A binder for this site on the HNH endonuclease signature motif containing protein from Tateyamaria sp. had to cover a chemically mixed surface. Aromatic rings, valines and prolines offered nonpolar contact, but lay among charged side chains and exposed backbone groups that are costly to bury without a partner. All structures and binding outcomes described here were computed, not measured.

Target sequence: MVGKRAPTVERFWEKVEVTDSDSCWNWQASTNGAGYGMLWSPEYGRKILAHRFSFEVANGPLPPNSLVLHSCDNRACVNPNHLRIGTFKDNVADIGRVEARRCATT

Starting minibinder, 93 residues: SPYYLSKDSEEELEEFKKIMIANAKYFKEEYLKSSPEMRKVILKVFLSPEEVEKRLNKNIKYLPPELRPYAKKIIKEIIEELKKILKELEKEQ

Modelled complex:
Amino acid sequence: MVGKRAPTVERFWEKVEVTDSDSCWNWQASTNGAGYGMLWSPEYGRKILAHRFSFEVANGPLPPNSLVLHSCDNRACVNPNHLRIGTFKDNVADIGRVEARRCATT
Amino acid sequence: SPYYLSKDSEEELEEFKKIMIANAKYFKEEYLKSSPEMRKVILKVFLSPEEVEKRLNKNIKYLPPELRPYAKKIIKEIIEELKKILKELEKEQ
Repeated sequence: MVGKRAPTVERFWEKVEVTDSDSCWNWQASTNGAGYGMLWSPEYGRKILAHRFSFEVANGPLPPNSLVLHSCDNRACVNPNHLRIGTFKDNVADIGRVEARRCATT
Repeated sequence: SPYYLSKDSEEELEEFKKIMIANAKYFKEEYLKSSPEMRKVILKVFLSPEEVEKRLNKNIKYLPPELRPYAKKIIKEIIEELKKILKELEKEQ
């Protein structure tokens, strides 16, 4: 939808410092408490994660139960070349090990 | 989950198509304003029909099986728009 409000694509790319294909592309606008870029999306009717948007535009839509992870150490990076699909199995296993270690002191 | 962007329906895939086409049109304009180095990034990541089709098809397997034929249709429509945009860019140069 292209109307009076700028579409998500324009809002997104206006806030990105695109450099070259191998460097981080830093998000230049609001972040959440964990340091991930956020923006309001008219098409989705909600705030969305900037790096997930970037990945999906470059690589195709993902189902809700998948995650987009950074391969760099920069949570504000939105370069699709620095992003990868994480599975819930991988993410749950990592969280489970950390939580089990911490919760073992009950 | 607040981390997912796409939903599991044909309507949501149609919305994704609109976003992809809007993205391609955005990068058509950015290409014309960009340095030679940035033009290479734009073409490879966003405007090359061959590279975009390869990436989109590679990830279809993450969609529910019942949606994959529809997603393939959507991808073909996106790729046809990219080809149209590249023709328009050749005229502008």

In the starting model, binder helix 1 ran along the target, with F16 against target E56, G60 and P61, I19 against Y44 and F53, and N23, Y26 and F27 around W13. Helix 2 reached target W25, and helix 3 followed the target segment from A58 to P63. Each mutation was made in the best design so far, termed the parent sequence.

## Trial 1: position 16

With F16->Y in helix 1, the binder was predicted to hold the target more tightly, and the mutation was kept. Of phenylalanine's partners, target E56, G60 and P61, tyrosine retained only P61. The pose shifted, bringing binder E30 and I42 onto target W13 while binder I19 left target Y44 and F53. The local contacts did not explain the gain.

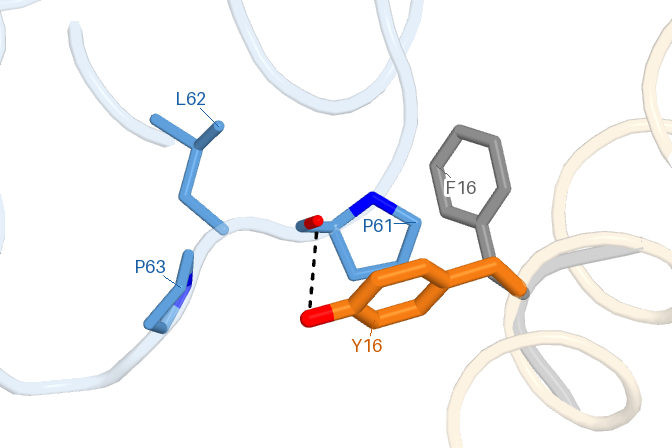
F16->Y near target P61, L62 and P63, with the old binder superposed on the new pose (old side chain gray, new orange, target residues blue). Dashes in these pictures mark polar contacts in a single prediction; the discussion ignores those that don't recur across predictions.

## Trial 2: position 45

Relative to the parent sequence, V45->Q in helix 2 seemed to favor complex formation in the model, and it was carried forward. Valine had rested against target W25 and P80; glutamine kept P80 and hydrogen bonded to N81. Its longer, polar side chain may have suited this edge better, although the pose also moved and binder K7 gained a salt bridge to target E56.

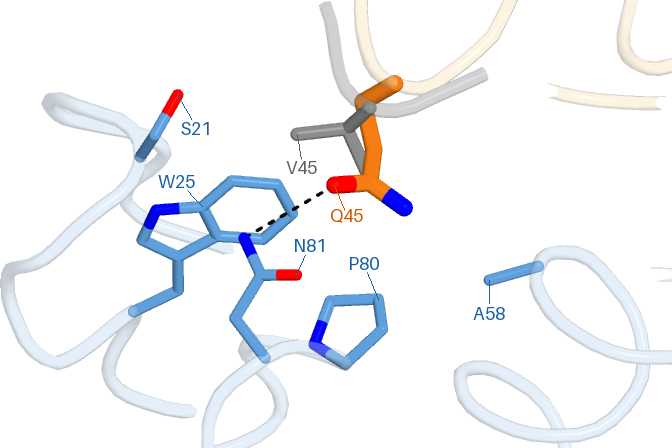
V45->Q with target S21, W25, P80 and N81.

## Trial 3: position 56

For the binder carrying L56->Y in helix 3, predicted association was on par with the parent sequence, which was retained. Leucine had contacted target N59; tyrosine added A58, G60 and a hydrogen bond to the V57 backbone. Losses elsewhere, including the binder K7 salt bridge, may have offset these additions.

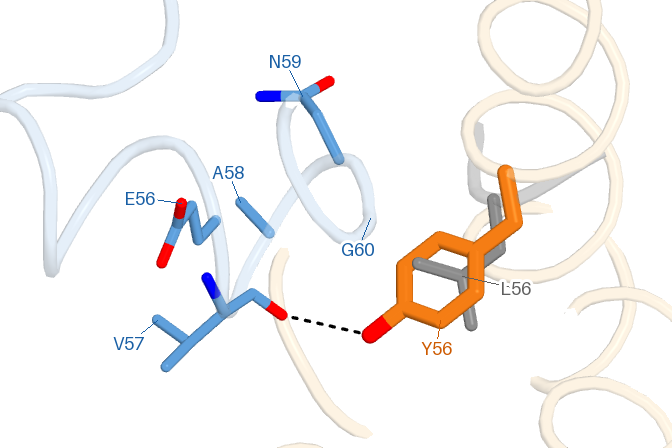
L56->Y beside target E56 through G60.

## Trial 4: position 8

In simulations, the D8->E variant was predicted to bind as favorably as the parent sequence, and it was not adopted. This helix 1 aspartate had only grazed target P64, and glutamate found no stable partner, consistent with a conservative exchange at the periphery.

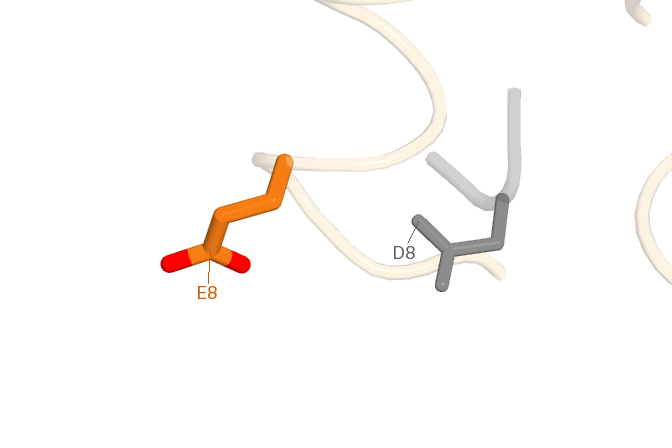
D8->E, with the old binder superposed on the new pose and no target residue near enough to draw.

## Trial 5: position 19

I19->W in helix 1 pushed predicted binding downward and was discarded. Tryptophan preserved isoleucine's contacts with target Y44 and F53 and added I48, but binder Y3, Y26 and Q45 lost target L49, V9 and P80, respectively. Accommodating the bulky indole may have disturbed the fit farther along the interface.

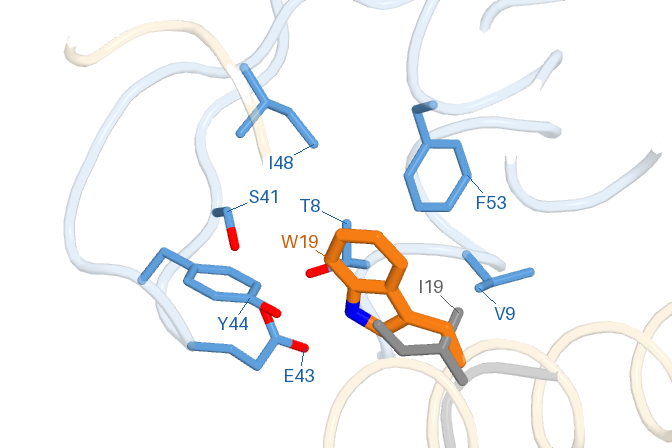
I19->W among target E43, Y44, I48 and F53.

## Trial 6: position 22

A22->G was expected to weaken the complex, so alanine stayed. Both residues merely brushed target V9, but contacts rearranged elsewhere, and binder Q45 lost its hydrogen bond to target N81. Glycine's flexibility generally destabilizes helices, making a less stable helix 1 a plausible cause.

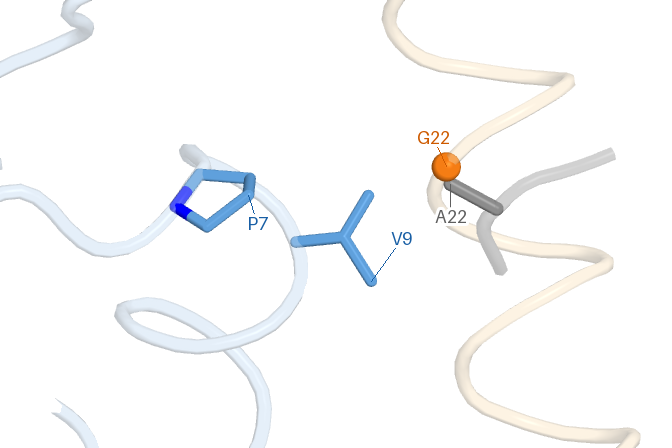
A22->G near target P7 and V9.

## Trial 7: position 56

With L56->Q, the binder was predicted to bind just like the parent sequence, which remained in place. Glutamine kept leucine's contact with target N59 and added G60. Together with the tyrosine result, this suggested a position tolerant of aliphatic, aromatic and polar side chains.

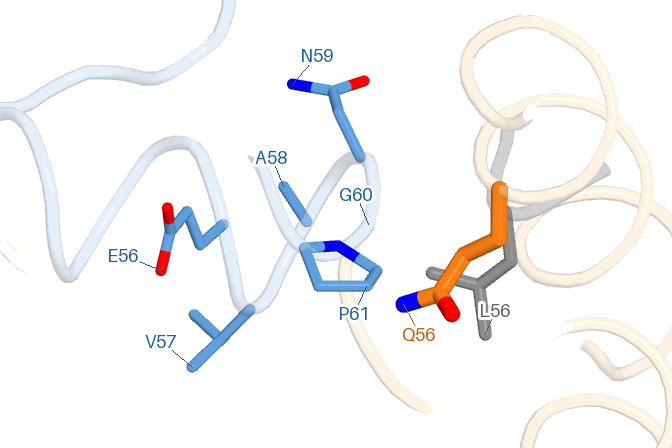
L56->Q alongside target E56 through P61.

## Trial 8: position 4

Relative to the parent sequence, Y4->L seemed to leave modelled complex formation unaffected and was not kept. Tyrosine, near the start of helix 1, had leaned on target L67, whereas leucine only skimmed P64. The L67 contact therefore appeared dispensable.

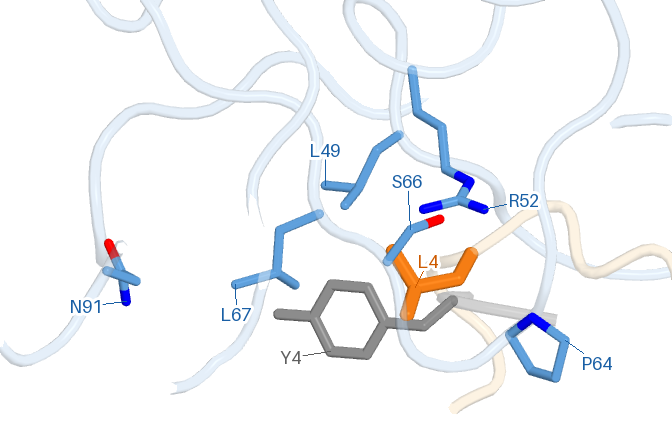
Y4->L with target L49, P64 and L67.

## Trial 9: position 46

For the binder carrying F46->S in helix 2, computed association matched that of the parent sequence, and phenylalanine was retained. Its ring had lain against target W13 and W25, while serine made no lasting contact. That aromatic packing apparently contributed less than its appearance suggested.

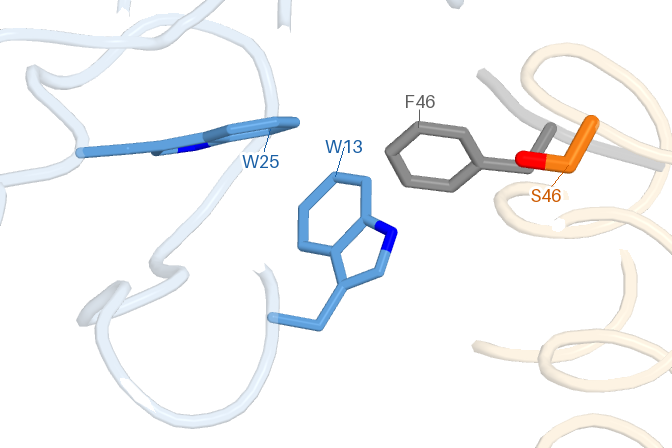
F46->S with target W13 and W25.

## Trial 10: position 63

In simulations, the L63->V variant was predicted to bind less favorably than the parent sequence, and it was rejected. From the loop after helix 3, leucine had reached target P61, which valine scarcely met. Binder L13 also lost P61. The shorter, beta-branched side chain probably left this nonpolar ring less well covered.

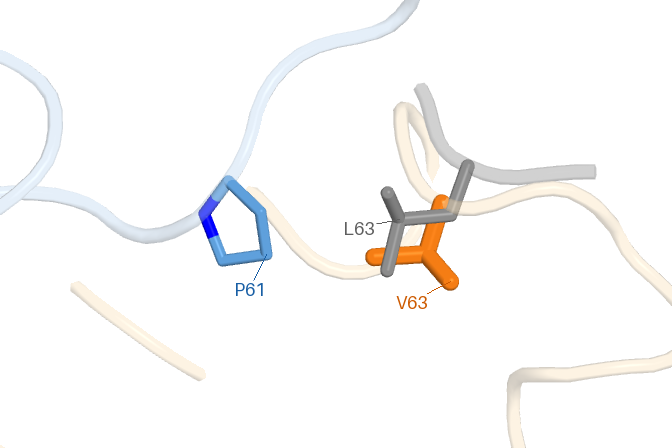
L63->V beside target P61.

## Trial 11: position 41

V41->Y in helix 2 moved predicted binding in neither direction and was set aside. Tyrosine exchanged valine's contact with target D20 for S21 and W25. Binder Y3 gained a backbone hydrogen bond to target R46 while binder K7 lost its salt bridge, suggesting a redistribution of contacts without net benefit.

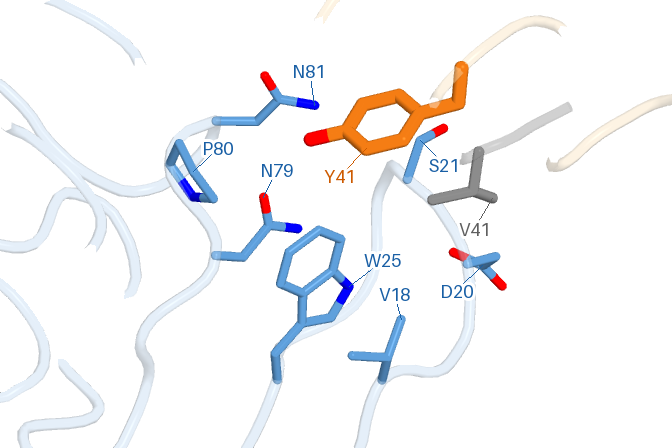
V41->Y among target D20, S21 and W25.

## Trial 12: position 15

E15->I in helix 1 was expected to strengthen the complex and entered the parent sequence. Glutamate had made only glancing contact with target E43, whereas isoleucine settled against E43 and Y44. The pose shifted: binder E12 gained target Y44 and a salt bridge to R46, while binder Y3, Y4 and K7 lost contacts. Removing a negative charge near another, and offering nonpolar surface to the tyrosine ring, plausibly both helped.

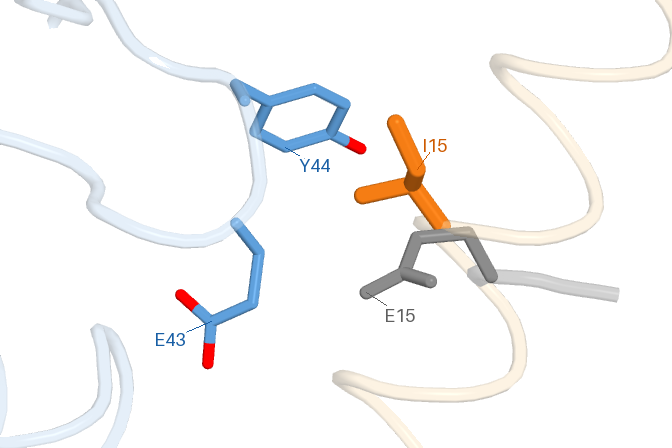
E15->I beside target E43 and Y44.

## Trial 13: position 27

With F27->Y in helix 1, the binder was predicted to hold the target more loosely, and the mutation was dropped. Tyrosine maintained phenylalanine's packing against target W13, hydrogen bonded to it and reached V9. However, binder N23 lost its own hydrogen bond to W13, and binder L56 left target N59. The hydroxyl may have displaced a better polar partner.

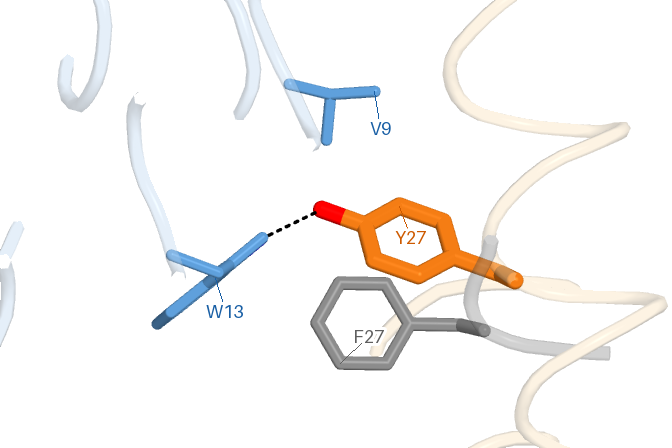
F27->Y with target V9 and W13.

## Trial 14: position 55

Relative to the parent sequence, R55->Y in helix 3 seemed not to affect computed complex formation, so arginine stayed. Its hydrogen bond to the target A58 backbone gave way to marginal contacts with A58, N59 and G60, implying that the bond was not essential.

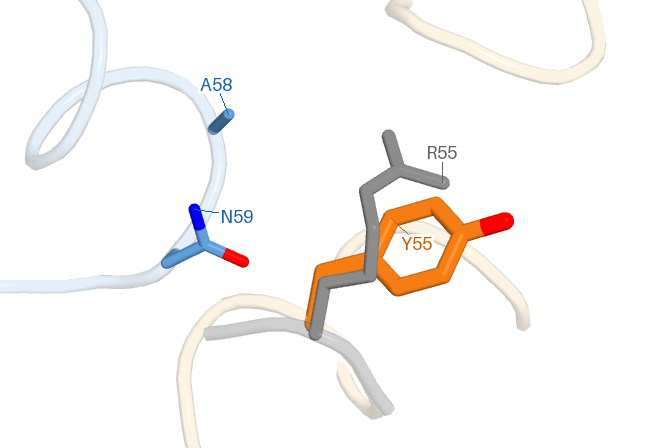
R55->Y near target A58 and N59.

## Trial 15: position 59

For the binder carrying N59->S in helix 3, predicted association was level with the parent sequence, which stood. Asparagine had hydrogen bonded to the backbone of target N59 and contacted L62. Serine instead met target G60 and P61 and bonded to the P61 backbone, apparently an even exchange.

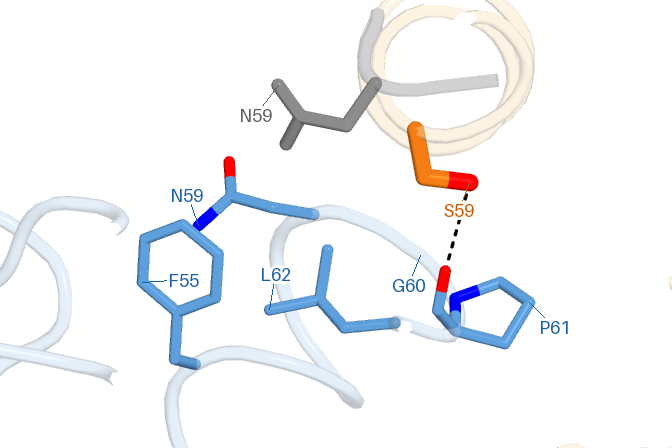
Binder N59->S with target F55 and N59 through L62.

## Trial 16: position 46

In simulations, the F46->M variant was predicted to bind as favorably as the parent sequence, and it was not taken forward. Methionine preserved phenylalanine's contact with target W13. As with serine, side-chain identity here seemed to matter little.

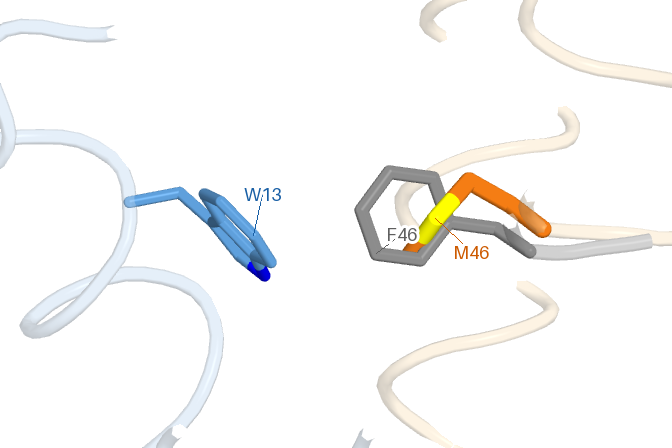
F46->M beside target W13.

## Trial 17: position 12

E12->H in helix 1 left predicted binding about where it was, and glutamate was retained. Histidine gave up the packing against target Y44 and the salt bridge to R46, staying only loosely near both. That salt bridge was thus unlikely to have been the main source of the gain from E15->I.

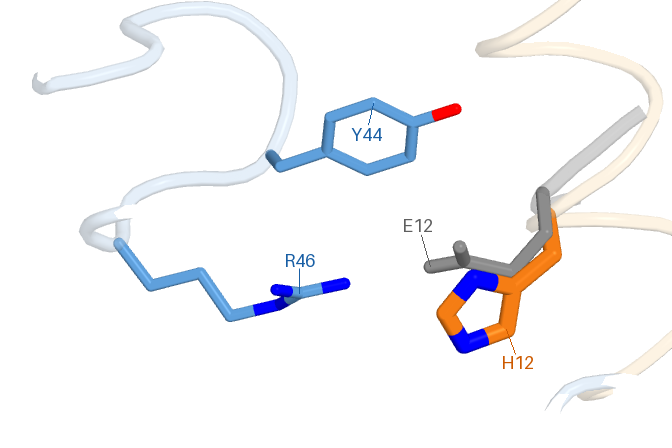
E12->H near target Y44 and R46.

## Final design

The best design combined F16->Y, V45->Q and E15->I. It was predicted to bind far better than the starting design, with a confidently modelled interface.

Final sequence: SPYYLSKDSEEELEIYKKIMIANAKYFKEEYLKSSPEMRKVILKQFLSPEEVEKRLNKNIKYLPPELRPYAKKIIKEIIEELKKILKELEKEQ

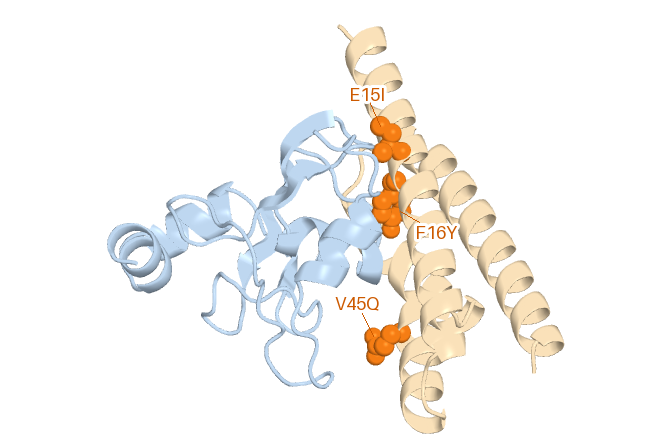
The whole final complex, with the target pale blue, the binder pale orange and side chains differing from the start as orange spheres.

## What the predictions favored

The predictions favored an interface carried mainly by binder helix 1. Medium-sized aliphatic residues, I15 and I19, covered target E43 and Y44, with I19 also reaching F53. Tyrosine was preferred at binder position 16, which in the final model lay against target E56, G60 and P61 and hydrogen bonded to the E56 backbone. Binder Y26 and F27 flanked target W13, with binder N23 supplying its hydrogen bond. Binder Y62 and L63 provided nonpolar cover around target P63. Glutamine was favored over valine at binder position 45, although it had no steady contact in the final model.

The predictions argued against an acid at binder position 15, tryptophan at 19, glycine at 22, tyrosine at 27 and the shorter valine at 63. Binder positions 4, 8, 12, 41, 46, 55, 56 and 59 tolerated the substitutions tried without benefit. Overall, the models appeared to favor an intact helix with well-sized side chains and no like-charge pairing near target E43, while additional contacts alone were often insufficient.